Designing a minibinder against a RING-type E3 ubiquitin transferase

A surface that mixes exposed aromatic rings with charged side chains poses a double problem: a binder has to cover the rings without stranding the charges away from water. This site, on a RING-type E3 ubiquitin transferase from Osteoglossocephalai, presented such a mixture, mostly on loops. None of the binders was made or assayed, so all structures and binding effects are predictions.

The target sequence, possibly a single domain, was: MARLSLDVTSAMKRSDLLQYSTVLTLDTKTAHKRIALSENFTKATVSDAPASYPDGPARFSVCSQVLCTKGFSCGRHYWEVKMSSNNFCGLGLAYNSIDRKGPASRLGRNRQSWCIEWFNVKLSAWHDSRETELENPNPSRVGILLDCEEGTVTFFKISERAYPFHTFICSFTEAVYPAFWIFSCSSSITLCKLTN

The starting 82-residue minibinder was: MEEEEEEERRRRLREFIERLKDRIDPDEYPELSFDLEIILENADDESVSFDGLIAILLRVLAFFRGAISPSFKARAAALRRE

Folding the sequences together gives this model.
């Protein structure tokens, strides 16, 4: 906690973030067949058997990933994600132009995506195949603030306040879509219903 | 001692995955090949629990059950007990 406590000096009121709240749903056309979508397309979980999704050009066929239906090219947008414990998952952004059909589609391992990735207790930030290992704040709820004009996306641990723990500085050239990687059945991701 | 047992268990996991990957045509099973590579990349990372890696492996094998012989499935389950 000591290192996070120093970073916490930039903590924000959640209400300041909620003014940018954005309603998001997961895009069934993009979800890998391993990913079951539920709760009106706001929850993603890994399934033991393939979903009966039709094949299609937008569907991730190798990496266990899904995009949201909305992409952003201007303004500030905020959303929150609940995560299960002992996660093997990632949260991030991707261009629609990201590869869908091969291992090159792995979030953070190309120039078209940015993600933070939990591999159990290890947390890393990934972009363009470059890893920055982070101290894991063990969040159950993560807030994400996208600022398209500044080219930033900031991740917050959400509790009594919003505690930032990583910011990507990006040069966006396309609209960016919230994106998720989910590797095991103990991992789930839920897009939170926000009220402001 | 516990460190040497953990290292040996991770070595056995790595060897198992490498043998399984050698028997999988990545052009026929690109998803399975990719998932196994992810597990392999993390097999020696002590920040990723061994039990977690085994749980992921078993779910991957269950998802692709038609590609994997029963003997490999049995050996994967045995790694959890070792």
């Amino acid at each position: 906690m000591a290192r996070l406590s120093l970073d916490v000096t930039s903590a924000m009121k959640r209400s300041d973030l909620l003014q940018y709240s954005t309603v998001l749903t997961l895009d069934t056309k993009t979800a890998h067949k391993r990913i079951a979508l539920s709760e009106n397309f706001t929850k993603a979980t890994v399934s033991d058997a393939p979903a009966s999704y039709p094949d299609g050009p937008a569907r991730f066929s190798v990496c266990s990933q899904v995009l949201c239906t909305k992409g952003f090219s201007c303004g500030r947008h905020y959303w929150e994600v609940k995560m299960s414990s002992n996660n093997f998952c990632g949260l991030g952004l991707a261009y629609n132009s990201i590869d869908r059909k091969g291992p090159a589609s792995r979030l953070g391992r190309n120039r078209q995506s940015w993600c933070i990735e939990w591999f159990n207790v290890k947390l890393s930030a990934w972009h363009d195949s470059r890893e920055t290992e982070l101290e894991n704040p063990n969040p159950s709820r993560v807030g994400i603030l996208l600022d398209c004009e500044e080219g930033t996306v900031t991740f917050f641990k959400i509790s009594e306040r919003a505690y930032p723990f990583h910011t990507f500085i990006c040069s966006f050239t396309e609209a960016v879509y919230p994106a998720f990687w989910i590797f095991s059945c103990s991992s789930s991701i839920t897009l939170c219903k926000l009220t402001n | 001692m516990e460190e040497e047992e953990e290292e040996e268990r991770r070595r056995r996991l790595r060897e198992f995955i490498e043998r399984l990957k050698d028997r999988i045509d990545p052009d026929e099973y690109p998803e399975l090949s990719f998932d196994l590579e992810i597990i392999l990349e993390n097999a020696d990372d002590e920040s990723v629990s061994f039990d977690g890696l085994i749980a992921i492996l078993l779910r991957v094998l269950a998802f692709f059950r038609g590609a994997i012989s029963p003997s490999f499935k049995a050996r994967a389950a045995a790694l959890r007990r070792e």

The binder's second and third helices covered target Phe88, Phe119 and Phe183 and formed salt bridges with target Arg34, Asp48 and Arg106. Each variant was built from and compared with the parent sequence, meaning the best design so far. Edited residues always belong to the binder.

The first edit, Arg59His in helix 3, replaced an arginine that paired with target Asp48 and touched Cys185. It was predicted to boost binding and entered the parent sequence. Histidine hydrogen-bonded to both Asp48 and Arg34 of the target, suggesting that a compact, largely neutral ring suited these opposite charges.

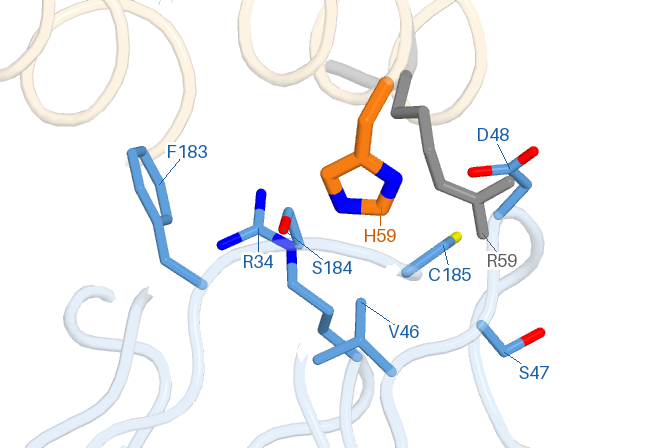
Arg59His near target Arg34, Asp48 and Cys185, with the old side chain gray, the new one orange and target residues blue. Throughout, dashed lines are the polar contacts of just the one model drawn; the text counts only contacts that most of the models share.

Pro30Ile, Glu41Arg and Ile56Asn came together. On the target, the proline had grazed Val62, the glutamate had paired with Arg106, and the isoleucine had rested against Phe88 and Phe183. Predicted affinity was far lower. No reliable binding pose emerged, so the loss could not be traced to one edit.

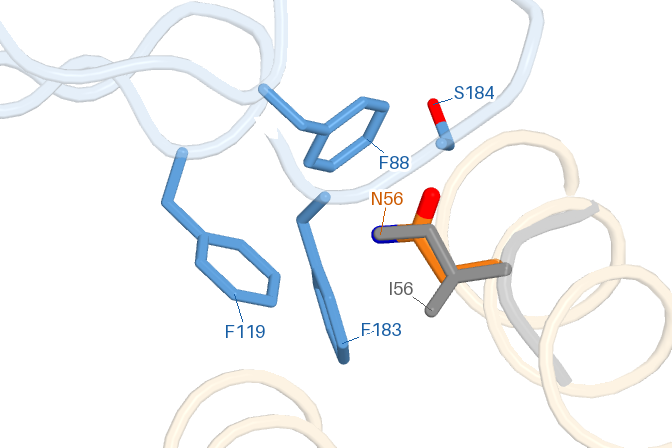
Ile56Asn, overlaid on the parent's pose, near target Phe88, Phe183 and Ser184.

The next variant combined Ile38Tyr, Ile56His and Phe64His. Ile38 had contacted target Arg106 and Phe119, Ile56 had met target Phe88 and Phe183, and Phe64 had scarcely reached target Arg34. The set was predicted to be very damaging. Tyr38 added target Trp181 and Phe183, and His56 hydrogen-bonded to the Phe183 backbone, gains that left the outcome unexplained.

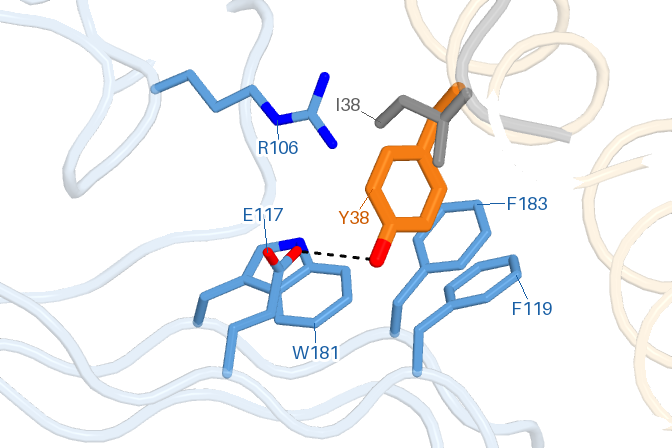
Ile38Tyr among target Arg106, Phe119, Trp181 and Phe183.

Glu41Arg was then tried alone, at the helix 2 partner of target Arg106. It was predicted to diminish binding sharply. The arginine found no lasting contact, so this parent probably lost a salt bridge and received nothing in return.

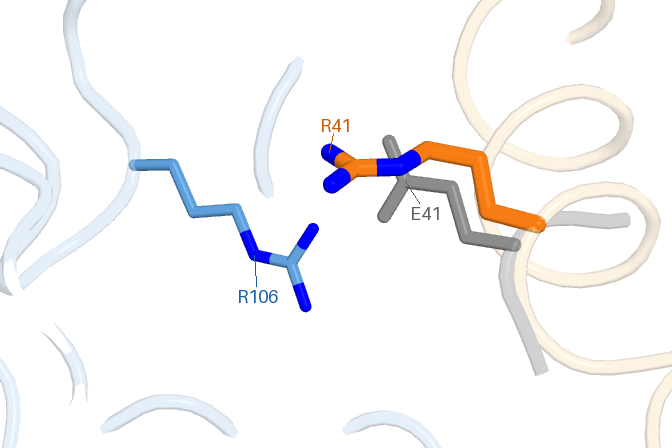
Glu41Arg beside target Arg106.

Gly52Val added a side chain where helix 3 had just brushed target Phe88. Predicted affinity fell steeply. Valine lay against that ring, but binder Glu31 lost its salt bridge to target Arg34 and binder Ser49 its hydrogen bond to target Asn120. The added bulk may have kept the binder from seating closely.

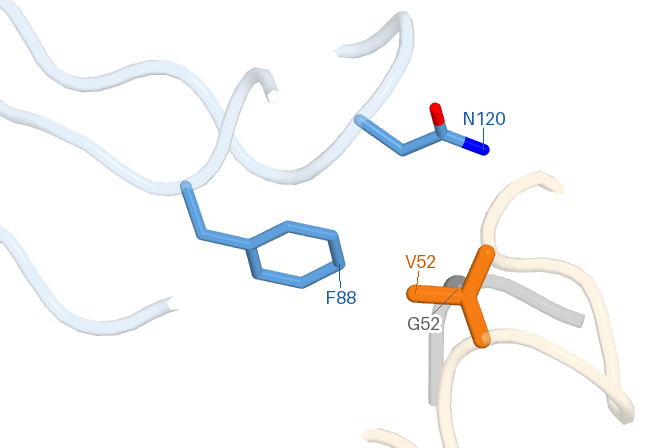
Gly52Val near target Phe88 and Asn120.

Glu31Ser, Asn42Leu and His59Arg followed. Glu31 had engaged target His32, Arg34 and Val62, Asn42 had touched target Phe119, and His59 had bridged target Arg34 and Asp48. This combination was predicted to be harmful. The binder shifted, with Arg59 now at target Phe88 and Ser184, and binder Phe34 leaving target Val62, Cys63 and Pro103. Changing two polar anchors at once may have let it slide.

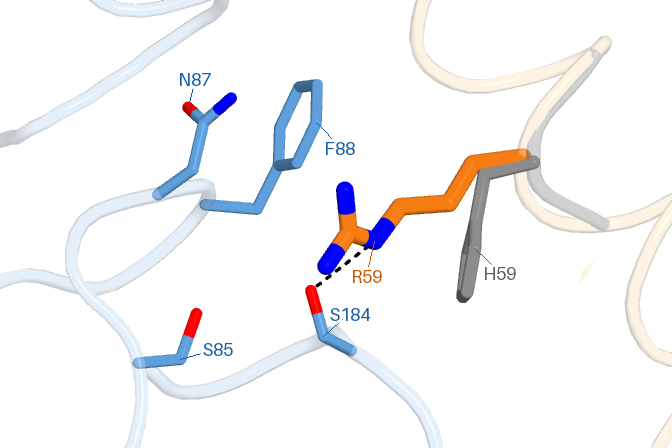
His59Arg, with the parent overlaid on the new pose, near target Phe88 and Ser184.

Phe63Arg replaced a helix 3 ring lying across target Arg34, Asp48, Ala49 and Pro50. Predicted affinity was lower. Arginine retained only target Arg34, which in turn lost its hydrogen bond to binder His59. Lost packing and repulsion between like charges were plausible causes.

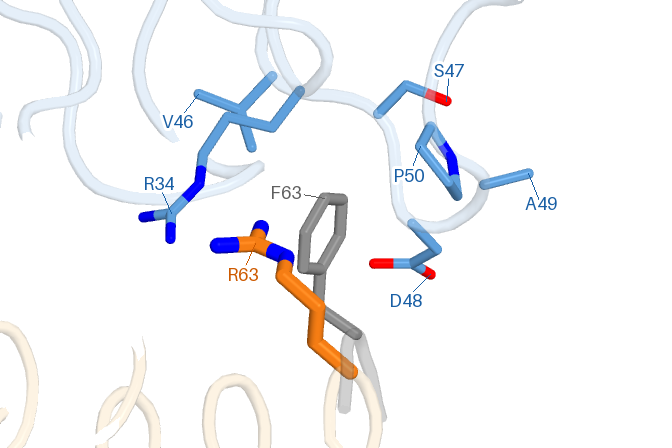
Phe63Arg beside target Arg34, Asp48, Ala49 and Pro50.

Ile38Arg, Glu41Leu and Val48Phe all concerned target Arg106 and Phe119: the isoleucine had touched both, the glutamate the former and the valine the latter. Together they were predicted to be severely damaging. The binder could not be placed with confidence, though removing an acid and adding a positive charge near target Arg106 may have contributed.

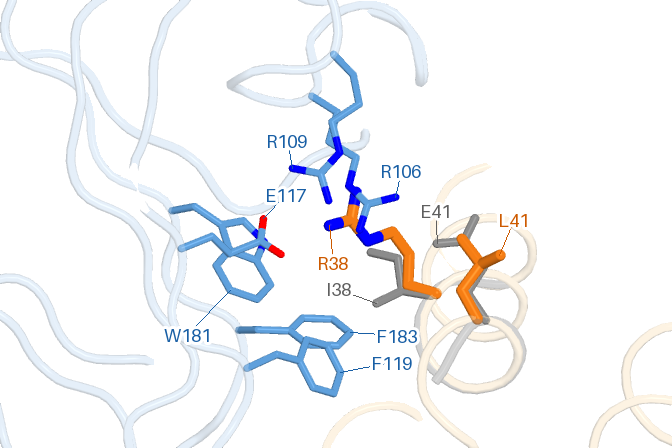
Ile38Arg and Glu41Leu, overlaid on the parent's pose, near target Arg106, Arg109 and Phe119.

Next came Asn42Met, Ser49Thr and Ala62Lys, whose original residues had contacted target Phe119, Asn120 and Asp48, respectively. The variant was predicted to be advantageous and became the parent sequence. Met42 reached target Phe88, Phe119 and Phe183, whereas Thr49 had no stable partner and Lys62 only grazed target Asp48. Flexible, nonpolar methionine fitting among the rings was a likely explanation, although it was not tried alone.

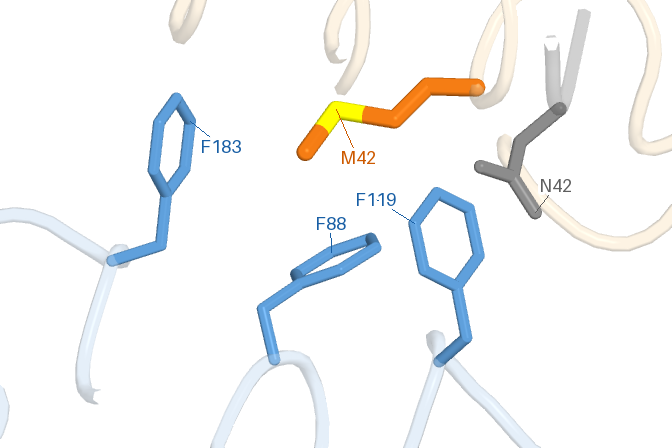
Asn42Met among target Phe88, Phe119 and Phe183.

Ile38Phe enlarged a helix 2 residue that now touched only target Phe183. The edit was predicted to diminish binding. The ring reached target Phe88, Arg106, Phe119, Trp181 and Phe183, so the contacts offered no clear explanation. Touching more residues need not mean a better fit.

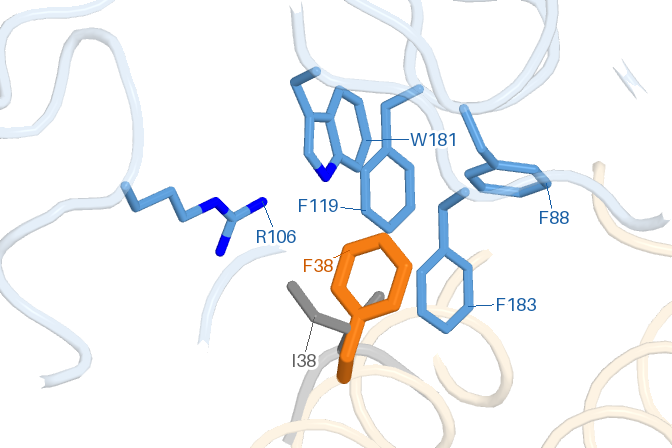
Ile38Phe amid target Phe88, Arg106, Phe119, Trp181 and Phe183.

Met42Ile exchanged the side chain spanning the three target phenylalanines. Predicted affinity dropped. Isoleucine kept target Phe88 and Phe119 but missed Phe183, and the backbone of binder Ser47 lost its hydrogen bond to target Asn120. A shorter, branched chain apparently lacked the reach.

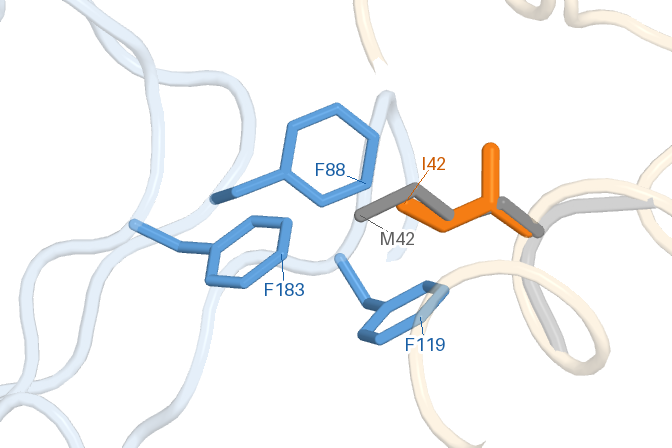
Met42Ile facing target Phe88, Phe119 and Phe183.

Phe16Leu, Glu41Arg and Ile56Asn were made together. Phe16, in helix 1, had no stable target contact, Glu41 had paired with target Arg106 and touched Phe119, and Ile56 by now only brushed target Phe88 and Phe183. Predicted affinity was higher, and all three edits were carried forward.

Leu16 stayed off the interface, Asn56 hydrogen-bonded to target Ser184, and Arg41 leaned on target Phe119 despite the nearby positive charges of Arg106 and Arg109. Both interface edits had appeared in variants predicted to be very harmful. Perhaps Met42 now supplied enough packing to free position 56 for a polar role, but the individual contributions were not separated.

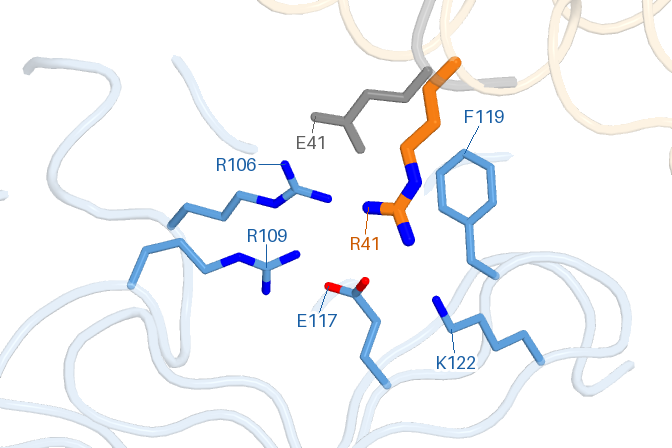
Glu41Arg near target Arg106, Arg109 and Phe119.

Another variant carried Ile38Tyr, Ser47Thr and Phe63Tyr. Ile38 had touched target Phe119 and Phe183, Ser47 had hydrogen-bonded to target Asn120, and Phe63 had covered target Arg34, Asp48 and Pro50. The edits were predicted to be tolerated, with little net change, and were not kept. Thr47 preserved the hydrogen bonds, Tyr63 stayed against target Arg34 and Pro50, and Tyr38 spread across the aromatic patch. Gains and losses may have cancelled.

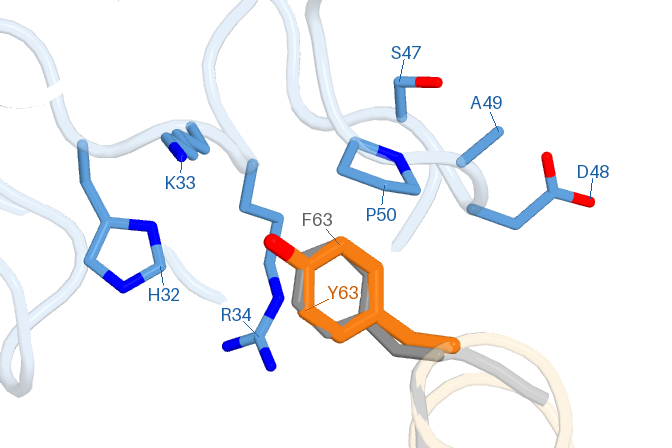
Phe63Tyr beside target Arg34, Ala49 and Pro50.

Met42Leu returned to the contact with target Phe88, Phe119 and Phe183. It was predicted to be very harmful, and no dependable pose was found. Since leucine is also nonpolar and similar in size, its branched shape was the likely difficulty.

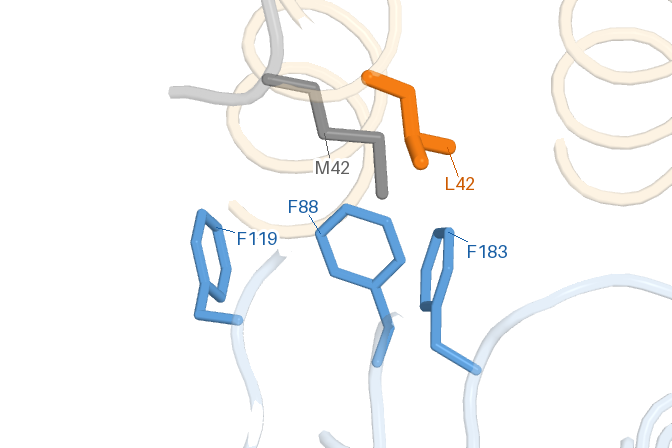
Met42Leu with target Phe88, Phe119 and Phe183.

Met42Arg put a long, charged side chain where methionine had met those same rings. Predicted affinity was much lower, again without a trustworthy pose. Length was apparently not enough, perhaps because burying a charge there cost too much.

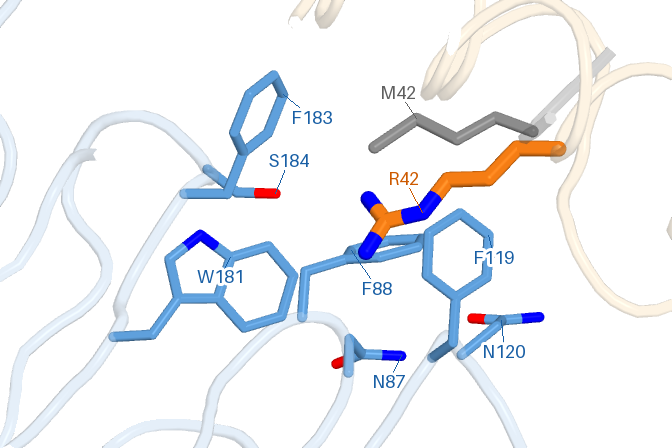
Met42Arg, overlaid on the parent's pose, near target Phe88, Phe119 and Phe183.

Arg41Phe, Asp45Glu and Ser47Leu altered helix 2 and the following loop. Arg41 had rested on target Phe119, Asp45 had grazed target Phe119 and Asn120, and Ser47 had hydrogen-bonded to that asparagine. The variant was predicted to diminish binding greatly. Phe41 still touched target Phe119 and Glu45 met target Asn120, but Leu47 lost the hydrogen bonds and binder Met42 left target Phe119. Releasing the loop may have disturbed the neighboring packing.

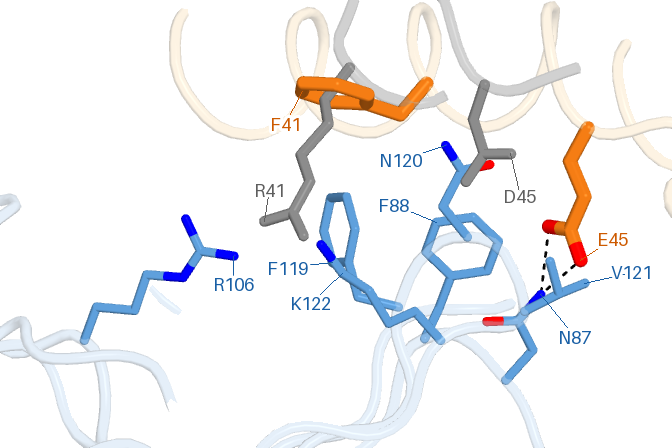
Arg41Phe and Asp45Glu near target Arg106, Phe119 and Asn120.

The best design carried Phe16Leu, Glu41Arg, Asn42Met, Ser49Thr, Ile56Asn, Arg59His and Ala62Lys, with a confidently modelled interface and far higher predicted affinity than the start. Its sequence was: MEEEEEEERRRRLRELIERLKDRIDPDEYPELSFDLEIILRMADDESVTFDGLIANLLHVLKFFRGAISPSFKARAAALRRE

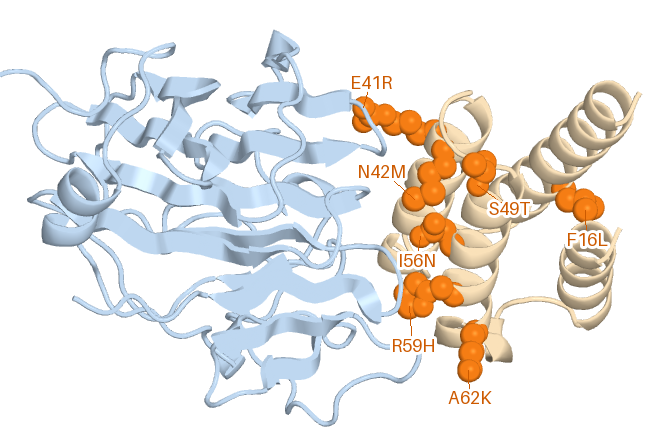
The final complex, with the target pale blue, the binder pale orange and side chains that differ from the start as orange spheres.

Overall, the predictions favored a nonpolar center framed by polar anchors. Binder Met42 covered the target's three phenylalanines, supported by Ile38, Ile39 and Val60. Around target Arg34, the favored binder residues were acidic Glu31 and Asp35, histidine at 59 and an aromatic ring at 63, while binder Phe34 covered target Val62 and Pro103. Small polar residues at binder positions 47 and 56 supplied hydrogen bonds to target Asn120 and Ser184.

In the binder, the predictions disfavored branching or positive charge at 42, valine in place of Gly52 and arginine at 63, and showed no benefit from enlarging Ile38. Positions 41 and 56 depended on context: arginine and asparagine were accepted there only in a design that already carried Met42 and its companion edits.